The surface that the starting nanobody covers on its target, an AraD-like aldolase/epimerase from Betaproteobacteria, consists of two helical stretches and neighbouring loops. All structures and binding outcomes described here are computed rather than measured.

Target: MNTPPTLAPESSTPIAQACSALHAAYAKGWITHRDGNISVSDAAGDGFWISQSGVIKAQLNVAQMLHVPADRLVPGRAITAPAGASGEFALHQLLQALLPAGFNTVLHLHPTHIVAAMFANWDLRELSEQFPEVTRYTRVGRNVPPLAATSEELARACAASFAPPQSDMPHIVGLDRHGCVAIGHSPFDAFEHVERLEHVCQMVLASGARHTAIAQTVASGIKAAQAIQTA

Starting binder: QVQLVESGGGSVQAGGSLRLSCAASGVLDGLIRMGWFRQAPGKQREFVAAIIILLDEIYYADSVKGRFTITRDNAKNTMYLQMDSLKPEDTAVYYCNAFIHQPGRGALDYWGQGTQVTVSS

Predicted complex (target, then binder):
């Protein structure tokens, strides 16, 4: 294949768009060659396609998207991962079953500034609420605490952050010390939620603001504020 | 084709109890969440309690914690809301809700017709 990777136009198949999203994620430095994964629902909505494990994501092609047929997308029922499926298969299975009408994509990436912000103890939901551009278009869920990659525990904790008891489902959730997961109406839509939050996290970190210092000031009241004044 | 039918509403004095039932029928294979919402006259519909079946977790609104208990009978596809220590501010129409993944359509909300609960002083 000699054509350079680009984000697929919206008229292309969801599978082709999924490949393009991972090509763009690699070009942005949000994944290394073999990490990152994506799934997209079938057009009939009775199964999904998931990226193959261990392939070079900058060169992911449609033949490397594996079909998970709908014997049943039954919430809570474990399905044995098809051979070669992404190591995050359990996460994708749970979230694909949770997707609201009109959504088809689950996207997992490792963007630097989203992860760095969580490492610096920012709650991404609280941080995002300070930025109208994000809150207008992107709902950010609760950070998932550090849990082993590819584990069932991580998959369930991530699903819990996407399934609040009310009807306001987030579009993106941070996985502390790991990455993030976004959902979307298309691979491009999910990618934009990542892009939007990543840009805000980059700006906050570039500003030099420190959550720990601000949190300590609030917890200590006047004394913390006075300490900051005298430094 | 999913149908939700509430029952058990009525009038009770403050401090009393009621038990609401929601019988679900139709294609329920993709059931994600069942829950109760309520709407008082002139107010927005508000969350009361839910069972997140996908995660086997139960949630309550702060205003009802310790007084209301949600349960589900899987064999009968029926959800219950036991309401104890009722207060006049609990007066509302109570709606059963189910969030169900439908092949080809994604996850959709379904609502019952509502049942009136009236708590007098």
């Amino acid at each position: 294949m000699n054509t350079p990777p680009t984000l697929a136009p919206e008229s292309s198949t969801p599978i082709a768009q999924a490949c393009s999203a991972l090509h763009a994620a690699y070009a942005k430095g949000w994944i290394t060659h073999r990490d990152g994964n994506i799934s997209v629902s079938d057009a009939a909505g009775d199964g999904f396609w998931i990226s193959q494990s261990g392939v070079i994501k900058a060169q992911l092609n449609v033949a490397q998207m594996l079909h998970v047929p709908a014997d049943r997308l039954v919430p809570g029922r474990a399905i044995t991962a098809p051979a070669g499926a992404s190591g995050e298969f359990a996460l994708h299975q749970l979230l694909q079953a949770l997707l609201p009408a009109g959504f088809n994509t689950v996207l997992h990436l490792h963007p630097t500034h989203i992860v760095a912000a969580m490492f610096a103890n920012w709650d991404l939901r609280e941080l995002s609420e300070q930025f109208p551009e994000v809150t207008r278009y992107t709902r950010v869920g609760r950070n998932v605490p550090p849990l082993a990659a590819t584990s069932e525990e991580l998959a369930r904790a991530c699903a819990a952050s996407f399934a609040p008891p009310q009807s306001d489902m987030p579009h993106i959730v941070g996985l502390d010390r790991h990455g993030c997961v976004a959902i979307g109406h298309s691979p491009f839509d999910a990618f934009e939620h990542v892009e939007r939050l990543e840009h805000v996290c980059q700006m906050v970190l570039a500003s030099g603001a420190r959550h720990t210092a601000i949190a300590q000031t609030v917890a200590s009241g006047i004394k913390a504020a006075q300490a900051i004044q005298t430094a | 084709q999913v149908q939700l039918v509430e029952s058990g509403g009525g009038s009770v004095q403050a401090g009393g109890s009621l038990r609401l039932s929601c019988a679900a029928s139709g294609v329920l294979d993709g059931l994600i969440r069942m829950g109760w919402f309520r709407q008082a006259p002139g107010k927005q519909r508000e969350f009361v309690a839910a069972i997140i079946i996908l995660l086997d977790e139960i949630y309550y609104a702060d205003s009802v914690k310790g007084r209301f208990t949600i349960t589900r009978d899987n064999a009968k596809n029926t959800m219950y809301l036991q309401m104890d220590s009722l207060k006049p501010e609990d007066t509302a129409v109570y709606y059963c809700n189910a969030f169900i993944h439908q092949p080809g359509r994604g996850a959709l909300d379904y609502w019952g017709q509502g049942t009136q609960v009236t708590v007098s002083s």

Numbering is sequential along each chain, not by an antibody scheme. Initially, the binder's CDR2 lies against the target's helical L94, L98, A159 and A160, its framework F47 meets target P165 and Q166, and CDR3 hydrogen-bonds to the target backbone at A44 and L99. Each candidate carries substitutions in the binder and is compared with the reference, the best design so far.

## Candidate 1: D29Y/L54V/R105Y

D29 in CDR1 grazes target V74 and P75, L54 in CDR2 packs against target P75, L94 and L98, and R105 in CDR3 brushes target A101 and G102. Relative to the starting design, D29Y/L54V/R105Y seems, in the prediction, to disfavor complex formation. No reliable pose emerges. Valine may cover the nonpolar patch less well, but the three effects cannot be separated.

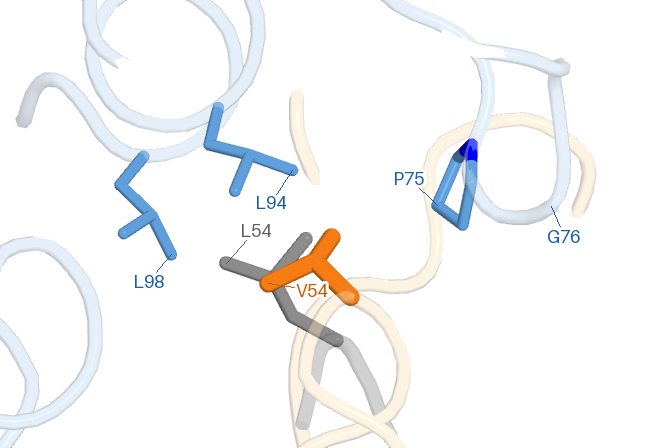
L54V beside target P75, L94 and L98, with the old side chain gray, the new one orange and target residues blue. Each close-up shows one of several predicted models, with close polar atoms joined by dashes; only those that persist from model to model count as bonds in the text.

## Candidate 2: G104Y

G104 in CDR3 forms a main-chain hydrogen bond with target A44. Introduced into the binder, G104Y gives a lower predicted affinity. The complex cannot be modelled confidently. Glycine plausibly allows a close backbone approach that tyrosine obstructs.

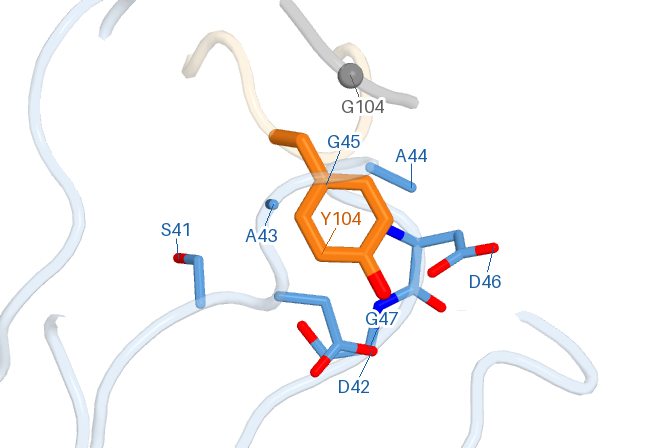
G104Y, laid onto the earlier design's pose, near target A43, A44, G45 and D46.

## Candidate 3: L54A

L54A alters only the CDR2 leucine resting on target P75, L94 and L98. It lowers the computed affinity. The binder's placement is uncertain, and a methyl group is probably too small to bury this hydrophobic patch.

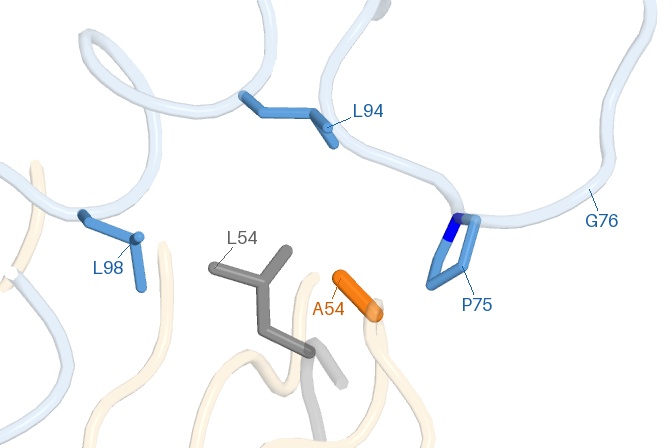
L54A with target P75, L94 and L98.

## Candidate 4: L54F

L54F puts an aromatic ring in place of the same leucine, against target P75, L94 and L98. The model suggests that it leaves the binder holding the target much more tightly. F54 keeps these partners and adds target A159, which the binder's L55 relinquishes. The broader ring likely fills the space between the helical stretches better. This candidate becomes the reference.

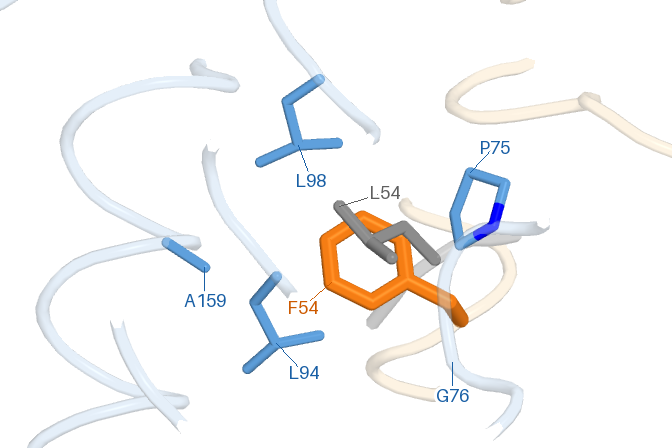
L54F with target P75, L94, L98 and A159.

## Candidate 5: I52V

I52 in CDR2 only skims target A163, P164 and P165. The I52V mutant is expected to bind far less avidly than the reference. V52 retains just a faint contact with A163, and the binder's D29 loses a salt bridge to target R72. Shortening a marginal side chain may loosen this pose, though the local contacts hardly explain so large an effect.

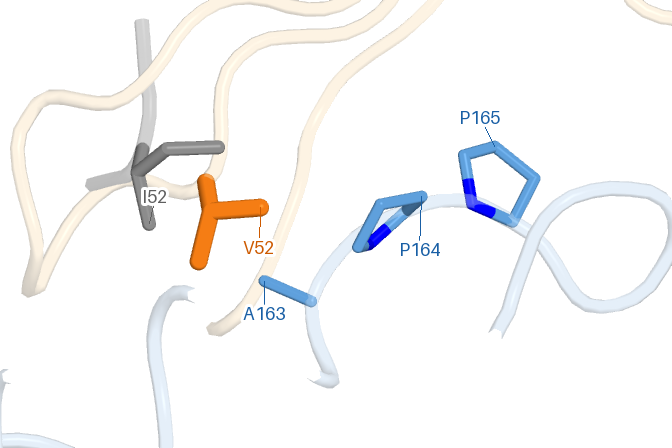
I52V with target A163, P164 and P165.

## Candidate 6: Y59T/H101K/Q102L

In the reference, Y59 of CDR2 rests on target P165, while in CDR3 H101 touches target A97 and Q102 has no persistent partner. Together, Y59T/H101K/Q102L improves predicted binding, and the pose shifts.

T59 meets target A163, and L102 grazes target G45. K101 still contacts target A97 and hydrogen-bonds to the backbone of Q96, A97 and L99, where a lysine's amine could suit carbonyls exposed at a helix end. The binder's I52 now packs against target L98 and A163, and its F37 against P165. Binder D29, I32 and F47 lose target R72, L98 and Q166, respectively. No single substitution can be credited, and all three pass into the new reference.

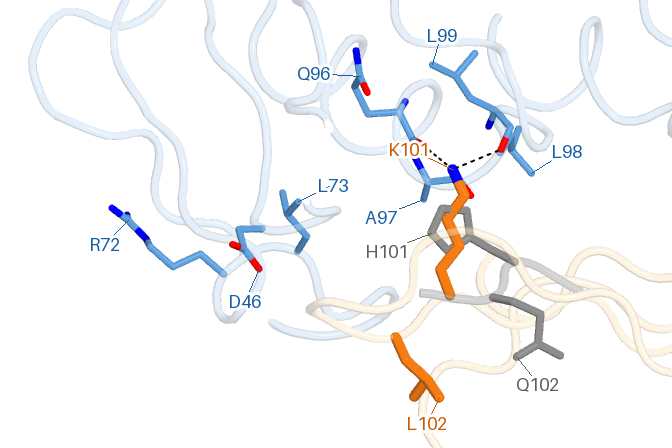
H101K and Q102L with target D46, R72, Q96, A97 and L99.

## Candidate 7: P103M

P103 in CDR3 sits against target A70. Compared with the reference, P103M appears to disfavor the modelled complex. Methionine keeps that contact, so the cost may lie in losing proline's restraint on the loop.

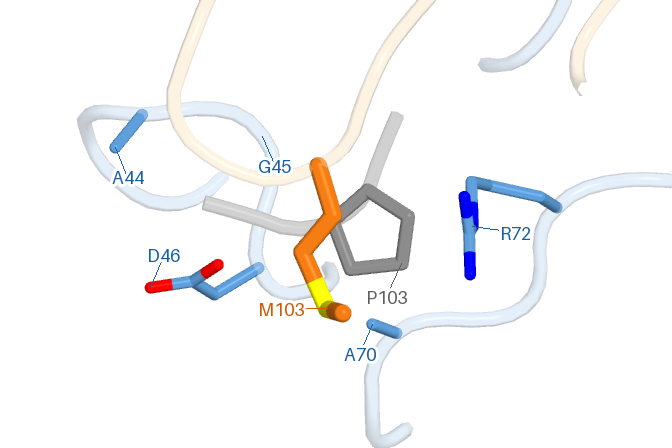
P103M with target G45, A70 and R72.

## Candidate 8: I52Y

I52 now lies against target L98 and A163. With I52Y, the predicted affinity is severely compromised. Tyrosine keeps both contacts and adds a hydrogen bond to the A163 backbone, but the binder's L55 loses target R156. The ring may be too bulky for CDR2 to seat properly.

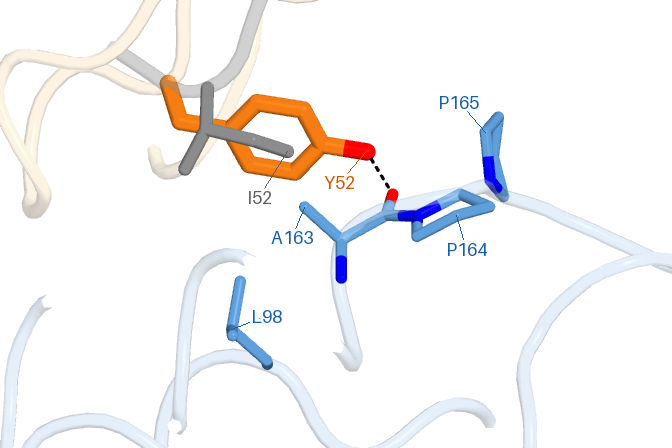
I52Y with target L98, A163, P164 and P165.

## Candidate 9: F99W

F99 in CDR3 packs against target P100. F99W sharply lowers the computed affinity. No dependable binding geometry is found; perhaps the larger indole does not fit where a phenyl ring meets the proline.

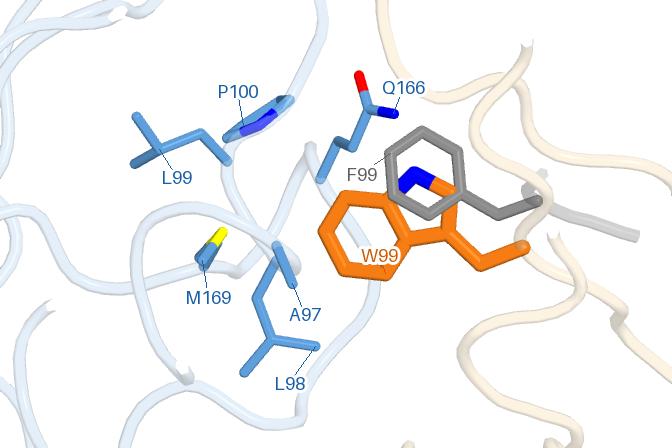
F99W with target L98, L99, P100 and M169.

## Candidate 10: P103Q

P103Q replaces the CDR3 proline that touches target A70 with a polar residue. By prediction, it leaves the binder attached much less tightly. Q103 merely brushes target R72. The binder's K101 loses its hydrogen bonds to target A97 and L99, and its T59 leaves target A163. Glutamine apparently gives up both the loop restraint and the nonpolar contact that methionine preserves.

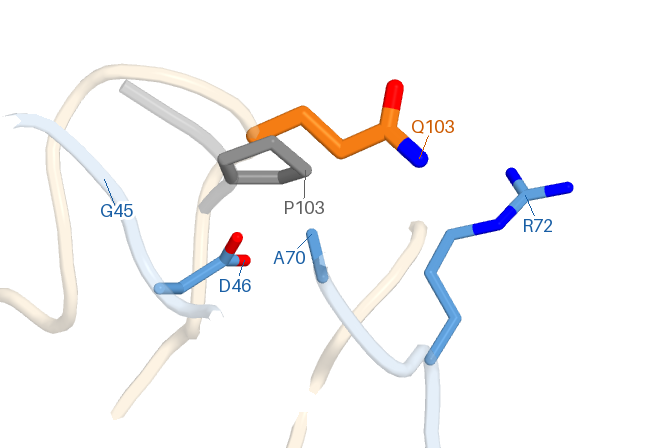
P103Q with target D46, A70 and R72.

## Candidate 11: I52V

I52V is now made in the reference carrying Y59T/H101K/Q102L, where I52 contacts target L98 and A163. This mutant should, by computation, bind more avidly than the reference. V52 keeps both partners, and the binder's T59 gains target P164. In the shifted pose, a smaller side chain may let CDR2 settle closer, so the contrast with candidate 5 probably reflects the changed surroundings. The substitution is carried forward.

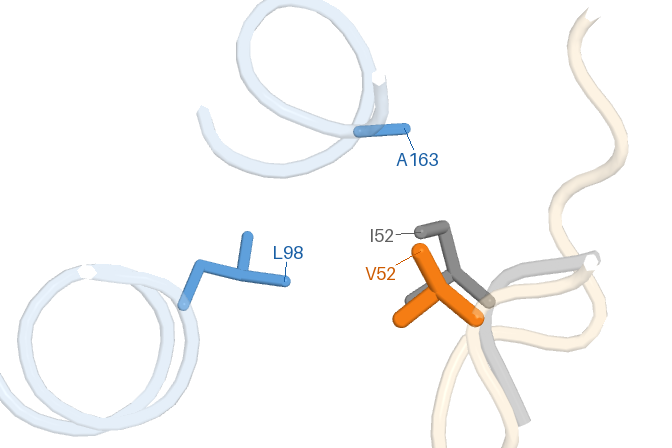
I52V with target L98 and A163.

## Candidate 12: D29Y/I32L/G106S

In CDR1, D29 has no stable partner and I32 skims target A97 and L98; G106 in CDR3 grazes target A44 and G45. D29Y/I32L/G106S strongly impairs predicted binding.

The pose moves, with Y29 and L32 both on target P75 and S106 lightly touching target A44 and A101. Binder F54, L55 and K101 gain target G76, A160 and the G45 backbone, respectively, but binder V52, F54 and F47 lose target L98, A97 and D168. The new contacts seem a poor exchange for the central packing, although no one substitution can be blamed.

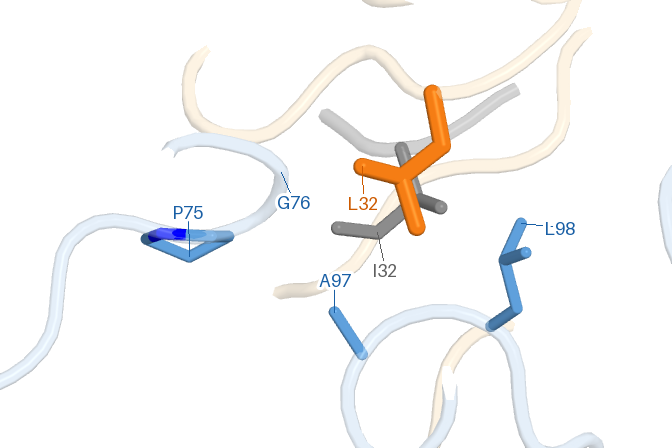
I32L with target P75, A97 and L98.

## Candidate 13: G30S

G30 in CDR1 makes no lasting contact with the target. G30S seems to leave predicted complex formation essentially unaffected. Serine also finds no steady partner, which likely explains the tolerance, though the binder's I32 gains target P75. The reference stands.

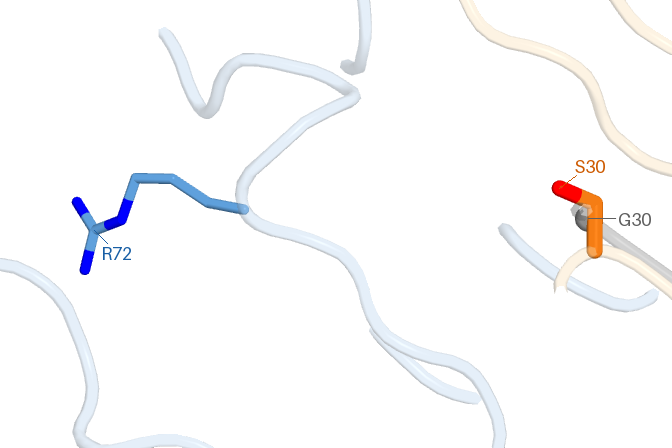
G30S with target R72.

## Candidate 14: F54R

F54 in CDR2 now packs against target L94, A97 and L98. F54R gives a greatly reduced modelled affinity. The binder has no well-defined pose, consistent with the cost of burying a charge among nonpolar side chains.

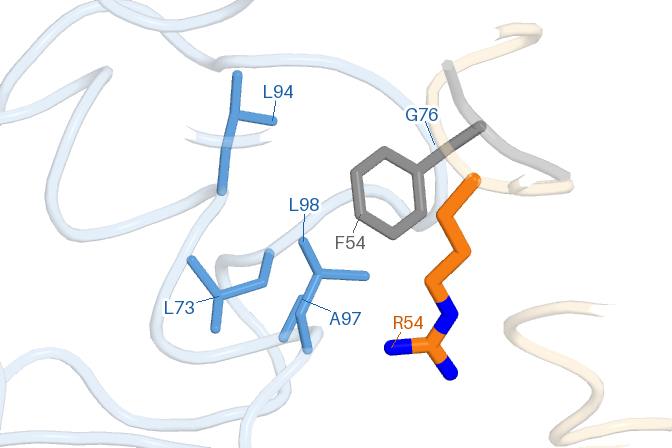
F54R with target L94, A97 and L98.

## Candidate 15: F54V

F54V exchanges the ring on target L94, A97 and L98 for a small branched side chain. It lowers the predicted affinity. V54 touches target P75 and L98, and the binder's L55 picks up target L94. However, binder V52 loses target L98 and A163, and binder E57 loses target A160. Hydrophobicity without sufficient size appears inadequate here.

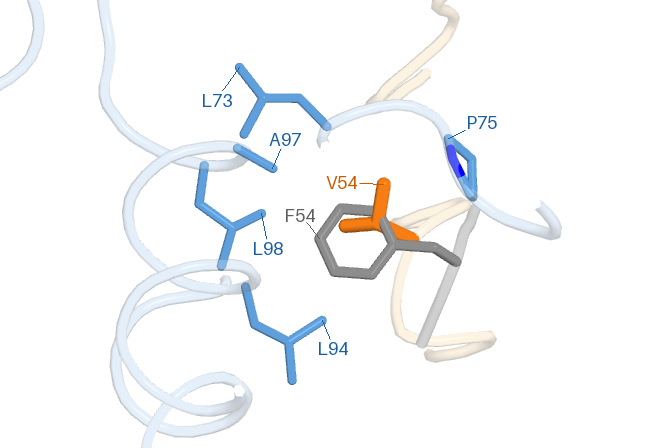
F54V with target P75, L94, A97 and L98.

## The resulting design

The best design is candidate 11, carrying I52V/L54F/Y59T/H101K/Q102L. It is predicted to bind far better than the starting nanobody, through a confidently modelled interface.

Final binder: QVQLVESGGGSVQAGGSLRLSCAASGVLDGLIRMGWFRQAPGKQREFVAAIVIFLDEITYADSVKGRFTITRDNAKNTMYLQMDSLKPEDTAVYYCNAFIKLPGRGALDYWGQGTQVTVSS

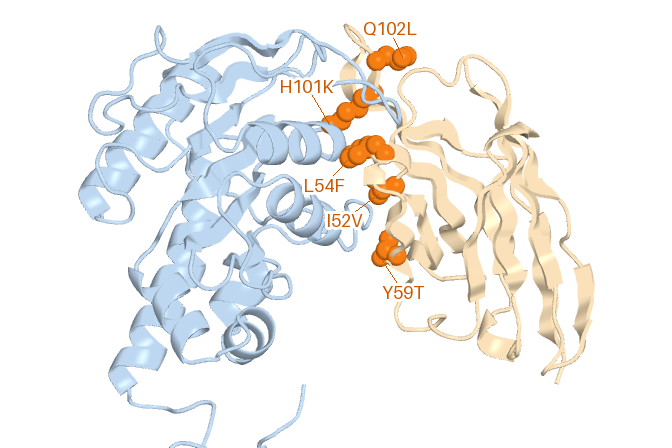
The whole final complex, with the target pale blue, the binder pale orange and the side chains that differ from the start as orange spheres.

## What the target asks of a binder

The predictions favor a large nonpolar side chain at binder position 54, with phenylalanine the best tried against target L94, A97 and L98. Position 52 favors a compact aliphatic residue against target L98 and A163, valine being preferred only in the later pose. Binder L55, E57 and T59 extend the contact along target R156 to P164, while binder R33, F37 and F47 gather around target P165.

In CDR3, the models favor phenylalanine at 99 against target P100, proline at 103 against target A70, and glycine at 104, finally bonded to the backbone of target G45. Lysine at 101 supplies hydrogen bonds to the target's helix end, although its benefit is seen only together with T59 and L102.

The predictions argue against small or charged residues at 54, bulkier rings at 52, 99 or 104, and replacing the proline at 103. Added contacts do not appear to help when they displace CDR2 from its nonpolar patch.